Client: The target is GrlR, a type III secretion negative regulator from Bradyrhizobium: MLKDGTYAAWYKTPLDHGTGIVHVADGQIWGRDSLMTYHGTCQIDGDRFTATVLTKRHTDGRATVFGNDQELTLTIEGSCPGKIATYTATAPQAPGMILHGTLILREQQPPPPEPPGQMPAFNPDKLPKLPKRSR

The starting nanobody, numbered sequentially like the target, is: EVQLVESGGGLVQTGGSLRLSCTASGSISDLFFMGWYRQVPGTQYELVAGIFDFGITIYEDSVKGRFTISRDNAKNTLYLQMNSLKPEDTGMYYCAGESEEDLSKSWGQGTQVTVSS

Backbone model:
């Protein structure tokens, strides 16, 4: 079952992939990757879970893994029978695109910061994006 | 501001093996995630294998069972052992790392892997 704690996230679409950090506590989800912050809610039913997660951009200049510049509303369905959760996500802002992801519970997890309304400030990526591709 | 330098790429025949190394100029103990990425010309980058600071590994399906990622924090080095190589594994291989506090990736310059038939 999806337990309260901090998770490593890895996810992909046909267009791109990413990694992130996700916190779960008391039916709330929040976190970030190199591009977006996340906040939302989840419902847990045994080893199954659903969630609605809003994303907000914190770093300009790159498309989302859905291939657009939009802030997304993710509808998430998944399963977490152990320490590893698998899920799919869709967004109305990217119709027809399905994100597949994995959440892996970190072994050592202090209580996370307070959820949205007091989201942690963090310094967005100052380093260059992926190496340039030449044509 | 960690610099990453890959080595161990080269030309190898189908079925052969290579071991890639990625050595950091600074400590990797603060890196939340390190990974090996590859780019085949005309395609986007893909994650080949990754390892989190708590030791869990992930693999692209096409390399699972053939490739093994590992890290040695004392040597500040990430490894990719590549066995049973196929021509489809040909590409430029990049090492990257990302800290929990800093959401940006640090990238190496890449090492070429070429698998001949």

Consultant: Every structure and outcome here is a computed prediction, with no laboratory measurement behind it.

Client: Is the replacement F54W likely to make the binder stickier?

Consultant: No, likely far less sticky. F54 in CDR2 rests against the target's A8, I104 and R106, but with tryptophan the binder has no reliable placement. The larger ring may not fit there. The starting design remains the template, meaning the best design so far.

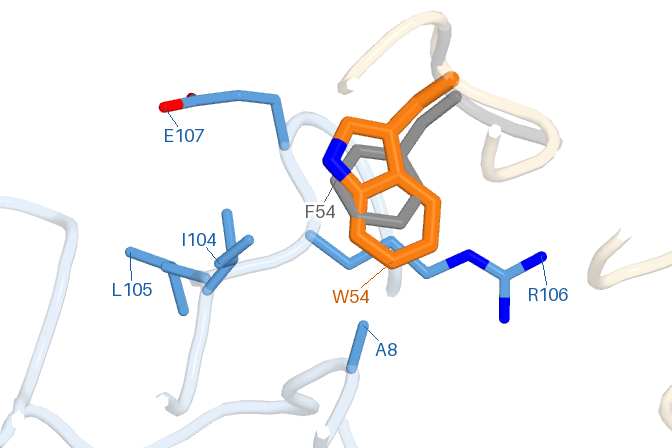
F54W near target A8, I104 and R106, with the old side chain gray, the new one orange and target residues blue. Dashes in these pictures mark polar contacts in a single prediction; the text follows the consensus of the predictions, so the two can differ.

Client: State whether F33L is favourable or unfavourable for binding.

Consultant: Neither; it is predicted to be neutral. Both side chains at this CDR1 position lie against target T19, so a smaller hydrophobic group seems sufficient for that contact. The template keeps F33.

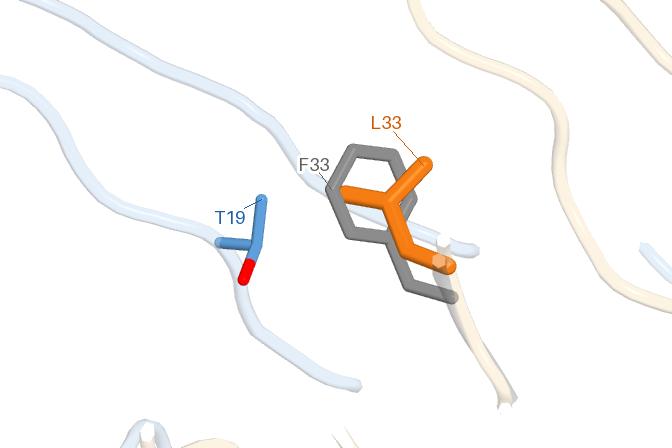
F33L beside target T19.

Client: Is the candidate with M34A, F54G and S104L worse at binding than the template?

Consultant: No, it is predicted to be better, and the binder shifts position. In CDR3, L104 meets target S34, where serine had no lasting contact. G54 gives up the phenylalanine's contacts, while CDR1 position 34 has no stable partner on the target before or after. Added packing or relief of crowding could help, but no single replacement can take the credit. All three enter the template.

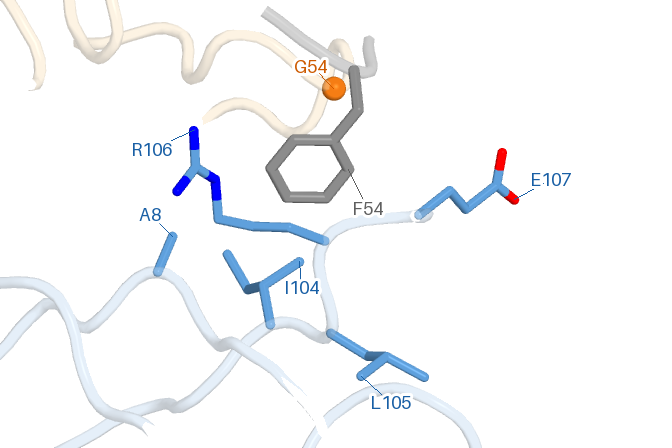
F54G near target A8, I104 and R106.

Client: F32L, D53S and L104P together: good idea or bad idea for binding?

Consultant: Bad idea; predicted binding drops sharply, and no convincing complex forms. In the template, CDR1's F32 touches target A8, I21 and R106, CDR2's D53 forms a salt bridge with that arginine, and CDR3's L104 meets target S34. Serine removes a charge and proline restricts the backbone, but the three effects cannot be separated. None is kept.

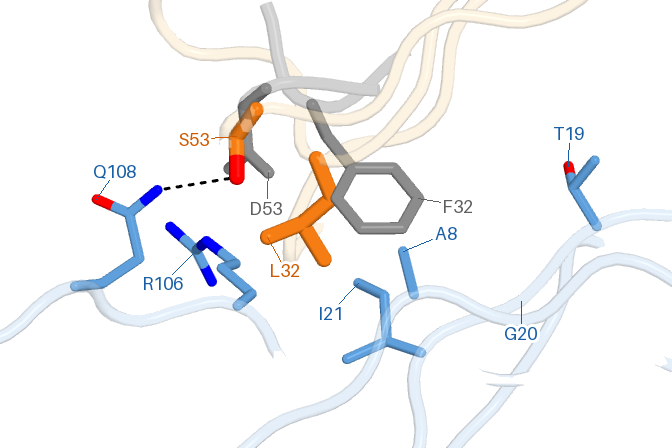
F32L and D53S near target A8, I21 and R106.

Client: Rate F32I as a modification to binding.

Consultant: Beneficial, most likely. Isoleucine keeps the contacts with target A8, I21 and R106 while the binder resettles. Its F33 moves from target T19 to W10, and its framework gains hydrogen bonds from Y37 to target W10 and from Q44 to the backbone of target P14. The smaller, branched side chain may permit this seating. I32 joins the template.

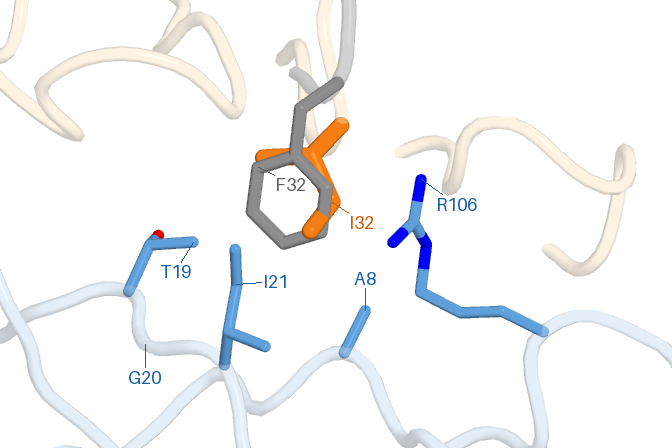
F32I near target A8, I21 and R106.

Client: True or false: L103F makes the binder weaker.

Consultant: True, it is predicted to become much weaker. L103 in CDR3 nestles among target G20, I21, R32, D33 and S34, whereas the phenylalanine candidate has no dependable bound arrangement. That spot may suit leucine's shape better than a broad, rigid ring. L103 stays.

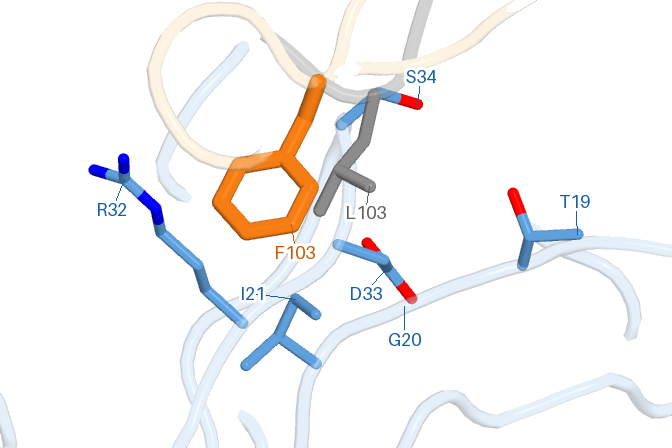
L103F among target G20, I21, R32, D33 and S34.

Client: Is D102E likely to make the binder stickier?

Consultant: No, likely far less sticky. D102 in CDR3 only grazes target R32 and S34, yet lengthening it by one carbon, with the same charge, leaves the binder's placement uncertain. Those light contacts don't explain the loss. The template is unchanged.

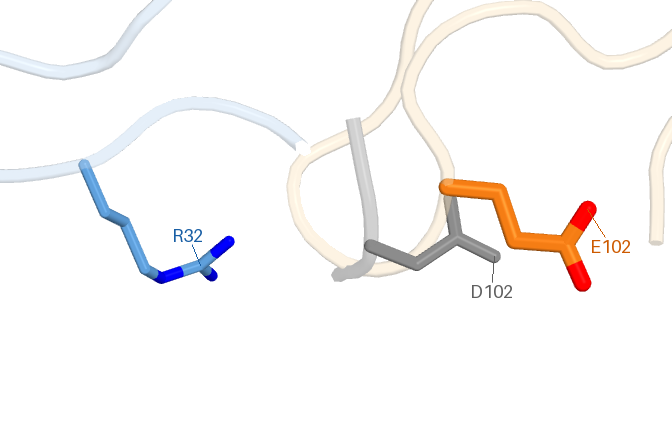
D102E near target R32, with the candidate laid onto the template's pose.

Client: State whether combining F52Y, L103W and L104F is favourable or unfavourable.

Consultant: Strongly unfavourable in the prediction, with no trustworthy complex. CDR2's F52 ordinarily covers target A8, W10 and I104, and both CDR3 leucines reach target S34. A hydroxyl on that hydrophobic patch could be costly, as could bulkier rings in CDR3, but the blame cannot be divided. The template stands.

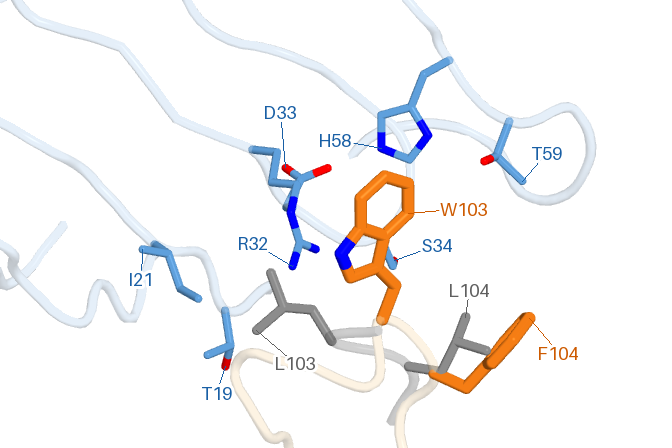
L103W and L104F near target I21, R32, D33 and S34, laid onto the template's pose.

Client: Is the D53W candidate worse at binding than the template?

Consultant: Yes, it is predicted to be far worse. D53 pairs its negative charge with target R106. Tryptophan is bulky and cannot make that salt bridge, and either feature may explain why the candidate finds no clear seat. D53 stays.

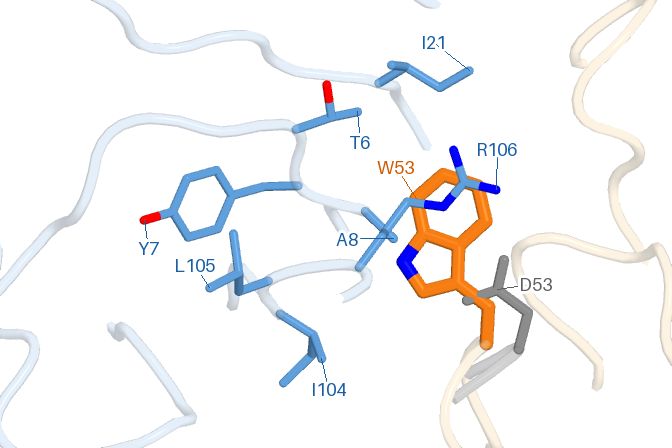
D53W near target A8, I21 and R106, laid onto the template's pose.

Client: S99R: good idea or bad idea?

Consultant: Good idea; predicted affinity rises. Neither serine nor arginine at this CDR3 position touches the target consistently, so the contacts leave the gain unexplained. R99 goes into the template.

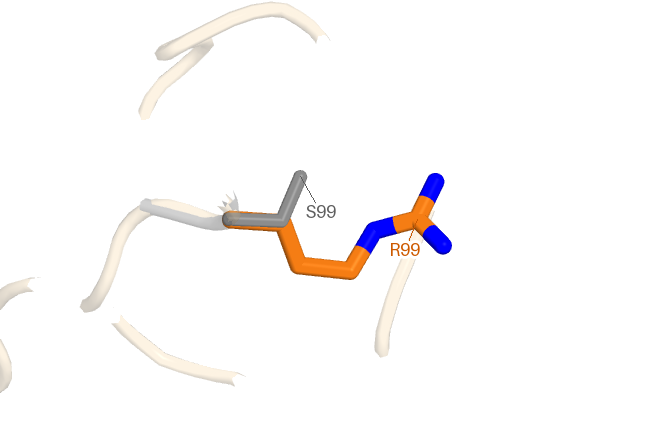
S99R, with no target residue close enough to be drawn.

Client: How would you rate I58T for binding?

Consultant: Very harmful, most likely. I58 in CDR2 just brushes target W10 and T102, and the smaller, more polar threonine loses even that. Hydrophobic cover may matter here, though such faint contacts hardly account for so large a drop. The template keeps I58.

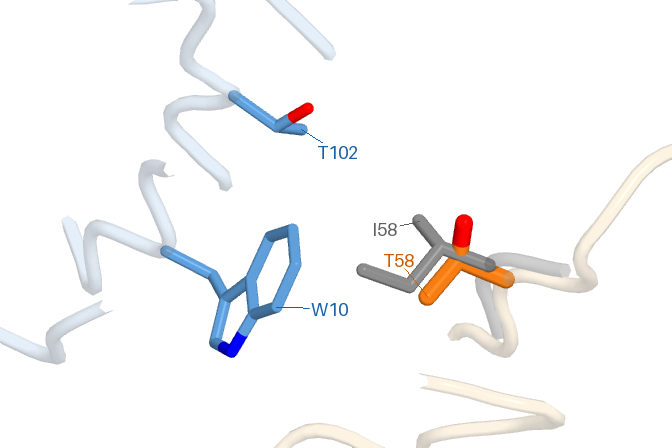
I58T near target W10 and T102.

Client: True or false: F52Y, I56V and E100A together weaken the binder.

Consultant: True, modelled binding is much weaker, with no well-defined complex. In the template's CDR2, F52 covers target A8, W10 and I104, and I56 leans on target K83, I84 and I104. CDR3's E100 touches target I21, makes a backbone hydrogen bond with target R32 and forms a salt bridge with target R106. Losing that charge is one plausible cause, but the added hydroxyl and shorter valine could also contribute. None is carried forward.

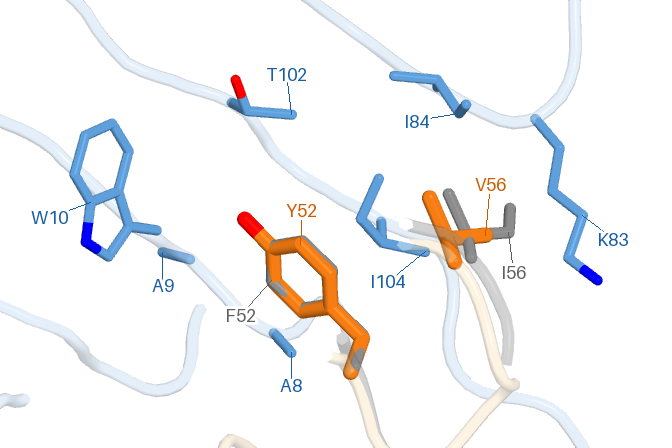
F52Y and I56V near target A8, W10, K83, I84 and I104.

Client: On the current template, is L103F likely to make the binder stickier?

Consultant: No, likely far less sticky. This time the binder does settle on the target, with phenylalanine keeping leucine's partners and adding target T19. However, the neighbouring binder residue L104 loses target S34. The ring may disturb how the loop sits, so touching more residues need not mean a better fit. L103 stays.

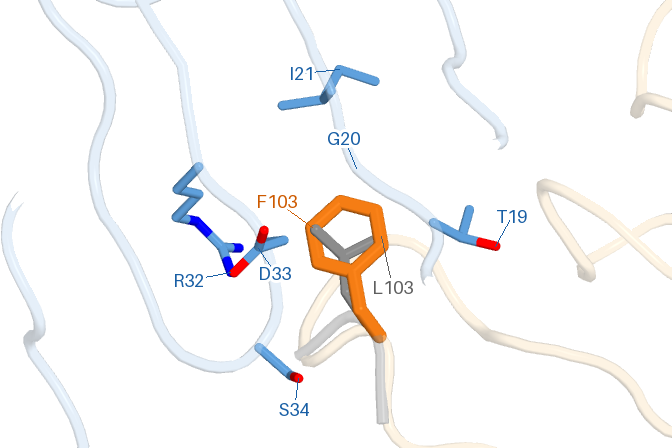
L103F among target T19, G20, I21, R32, D33 and S34.

Client: State whether F33S is favourable or unfavourable.

Consultant: It is predicted to be strongly unfavourable. F33 now lies against target W10, while serine merely skims target T19. Elsewhere, binder D53 gains packing against target R106 and binder E101 a backbone hydrogen bond with target R32, apparently without compensating. Since leucine is tolerated in the earlier pose, this position probably needs hydrophobic bulk, though not necessarily a ring. F33 remains.

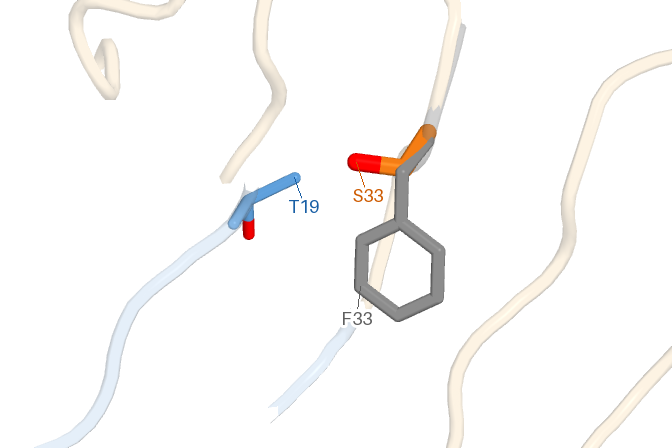
F33S near target T19, with the old binder laid onto the new pose.

Client: Is the D102N candidate worse at binding than the template?

Consultant: No, it is predicted to be about equivalent. Aspartate here lightly touches target S34; asparagine grazes both that residue and target R32, and framework E60 gains a salt bridge with target K12. Set beside D102E, this suggests that length matters more than charge at this position. The template keeps D102.

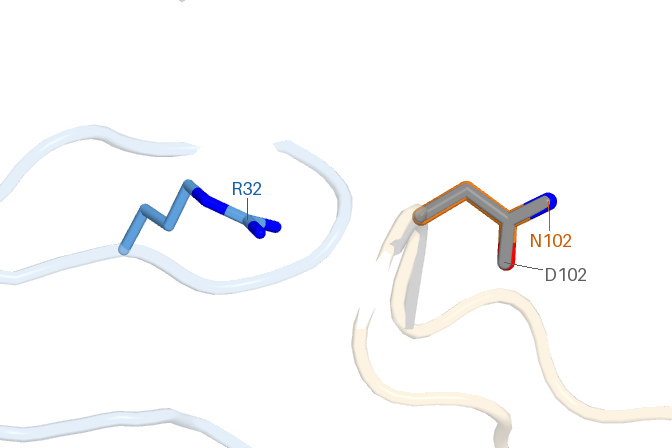
D102N near target R32.

Client: E98N: good idea or bad idea?

Consultant: Bad idea; predicted binding falls steeply. E98 in CDR3 rests against target T19 and hydrogen-bonds to it, while the asparagine candidate cannot be placed with confidence. The shorter, neutral side chain may fail to reproduce that bond. E98 stays.

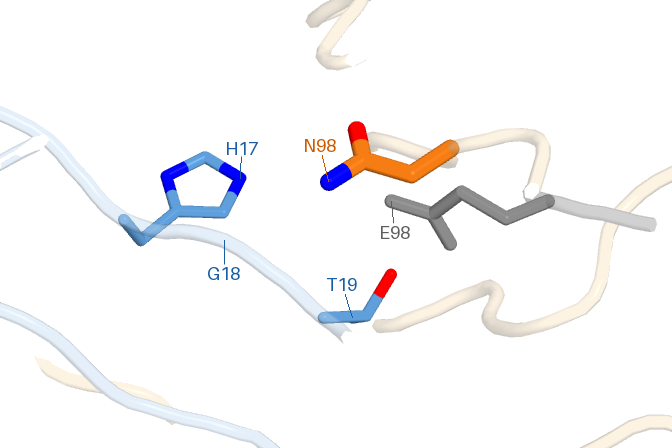
E98N near target H17, G18 and T19.

Client: Which design comes out best overall?

Consultant: The one carrying F32I, M34A, F54G, S99R and S104L, which has a confidently modelled interface and is predicted to bind far better than the start: EVQLVESGGGLVQTGGSLRLSCTASGSISDLIFAGWYRQVPGTQYELVAGIFDGGITIYEDSVKGRFTISRDNAKNTLYLQMNSLKPEDTGMYYCAGEREEDLLKSWGQGTQVTVSS

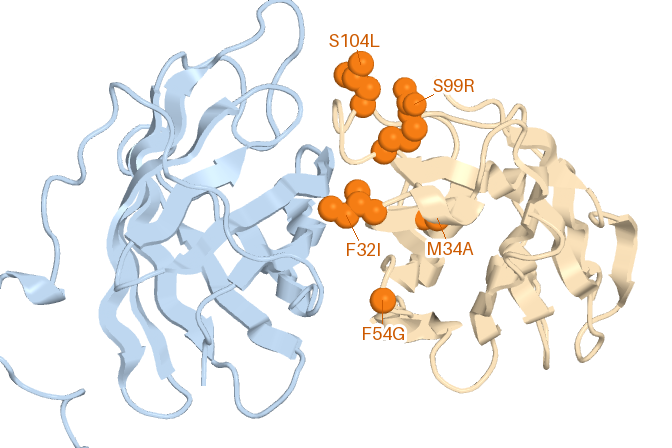
The final complex, with the target pale blue, the binder pale orange and side chains that differ from the start as orange spheres.

Client: What does this target want from a binder?

Consultant: The predictions favour hydrophobic cover over the target's strands at A8, W10, I21 and I104, supplied by the binder's I32, F33, F52 and I56. They also favour isoleucine over threonine at binder position 58, and leucine at 103, with L104 alongside it on target S34. The framework contributes too, with Y37 and L47 at target W10 and Q44 at target P14.

Around that packing, the favoured design has acidic side chains: D53 and E100 paired with target R106, and E98 bonded to target T19. Binder position 102 appears to suit a short side chain, and arginine is preferred at 99 for no evident reason. The preferences at binder positions 34, 52, 56, 100 and 104, and for glycine at 54, are less certain because they rest on combined replacements.

The predictions argue against tryptophan at binder position 53 or 54, an aromatic ring at 103, serine at 33, asparagine at 98 and glutamate at 102.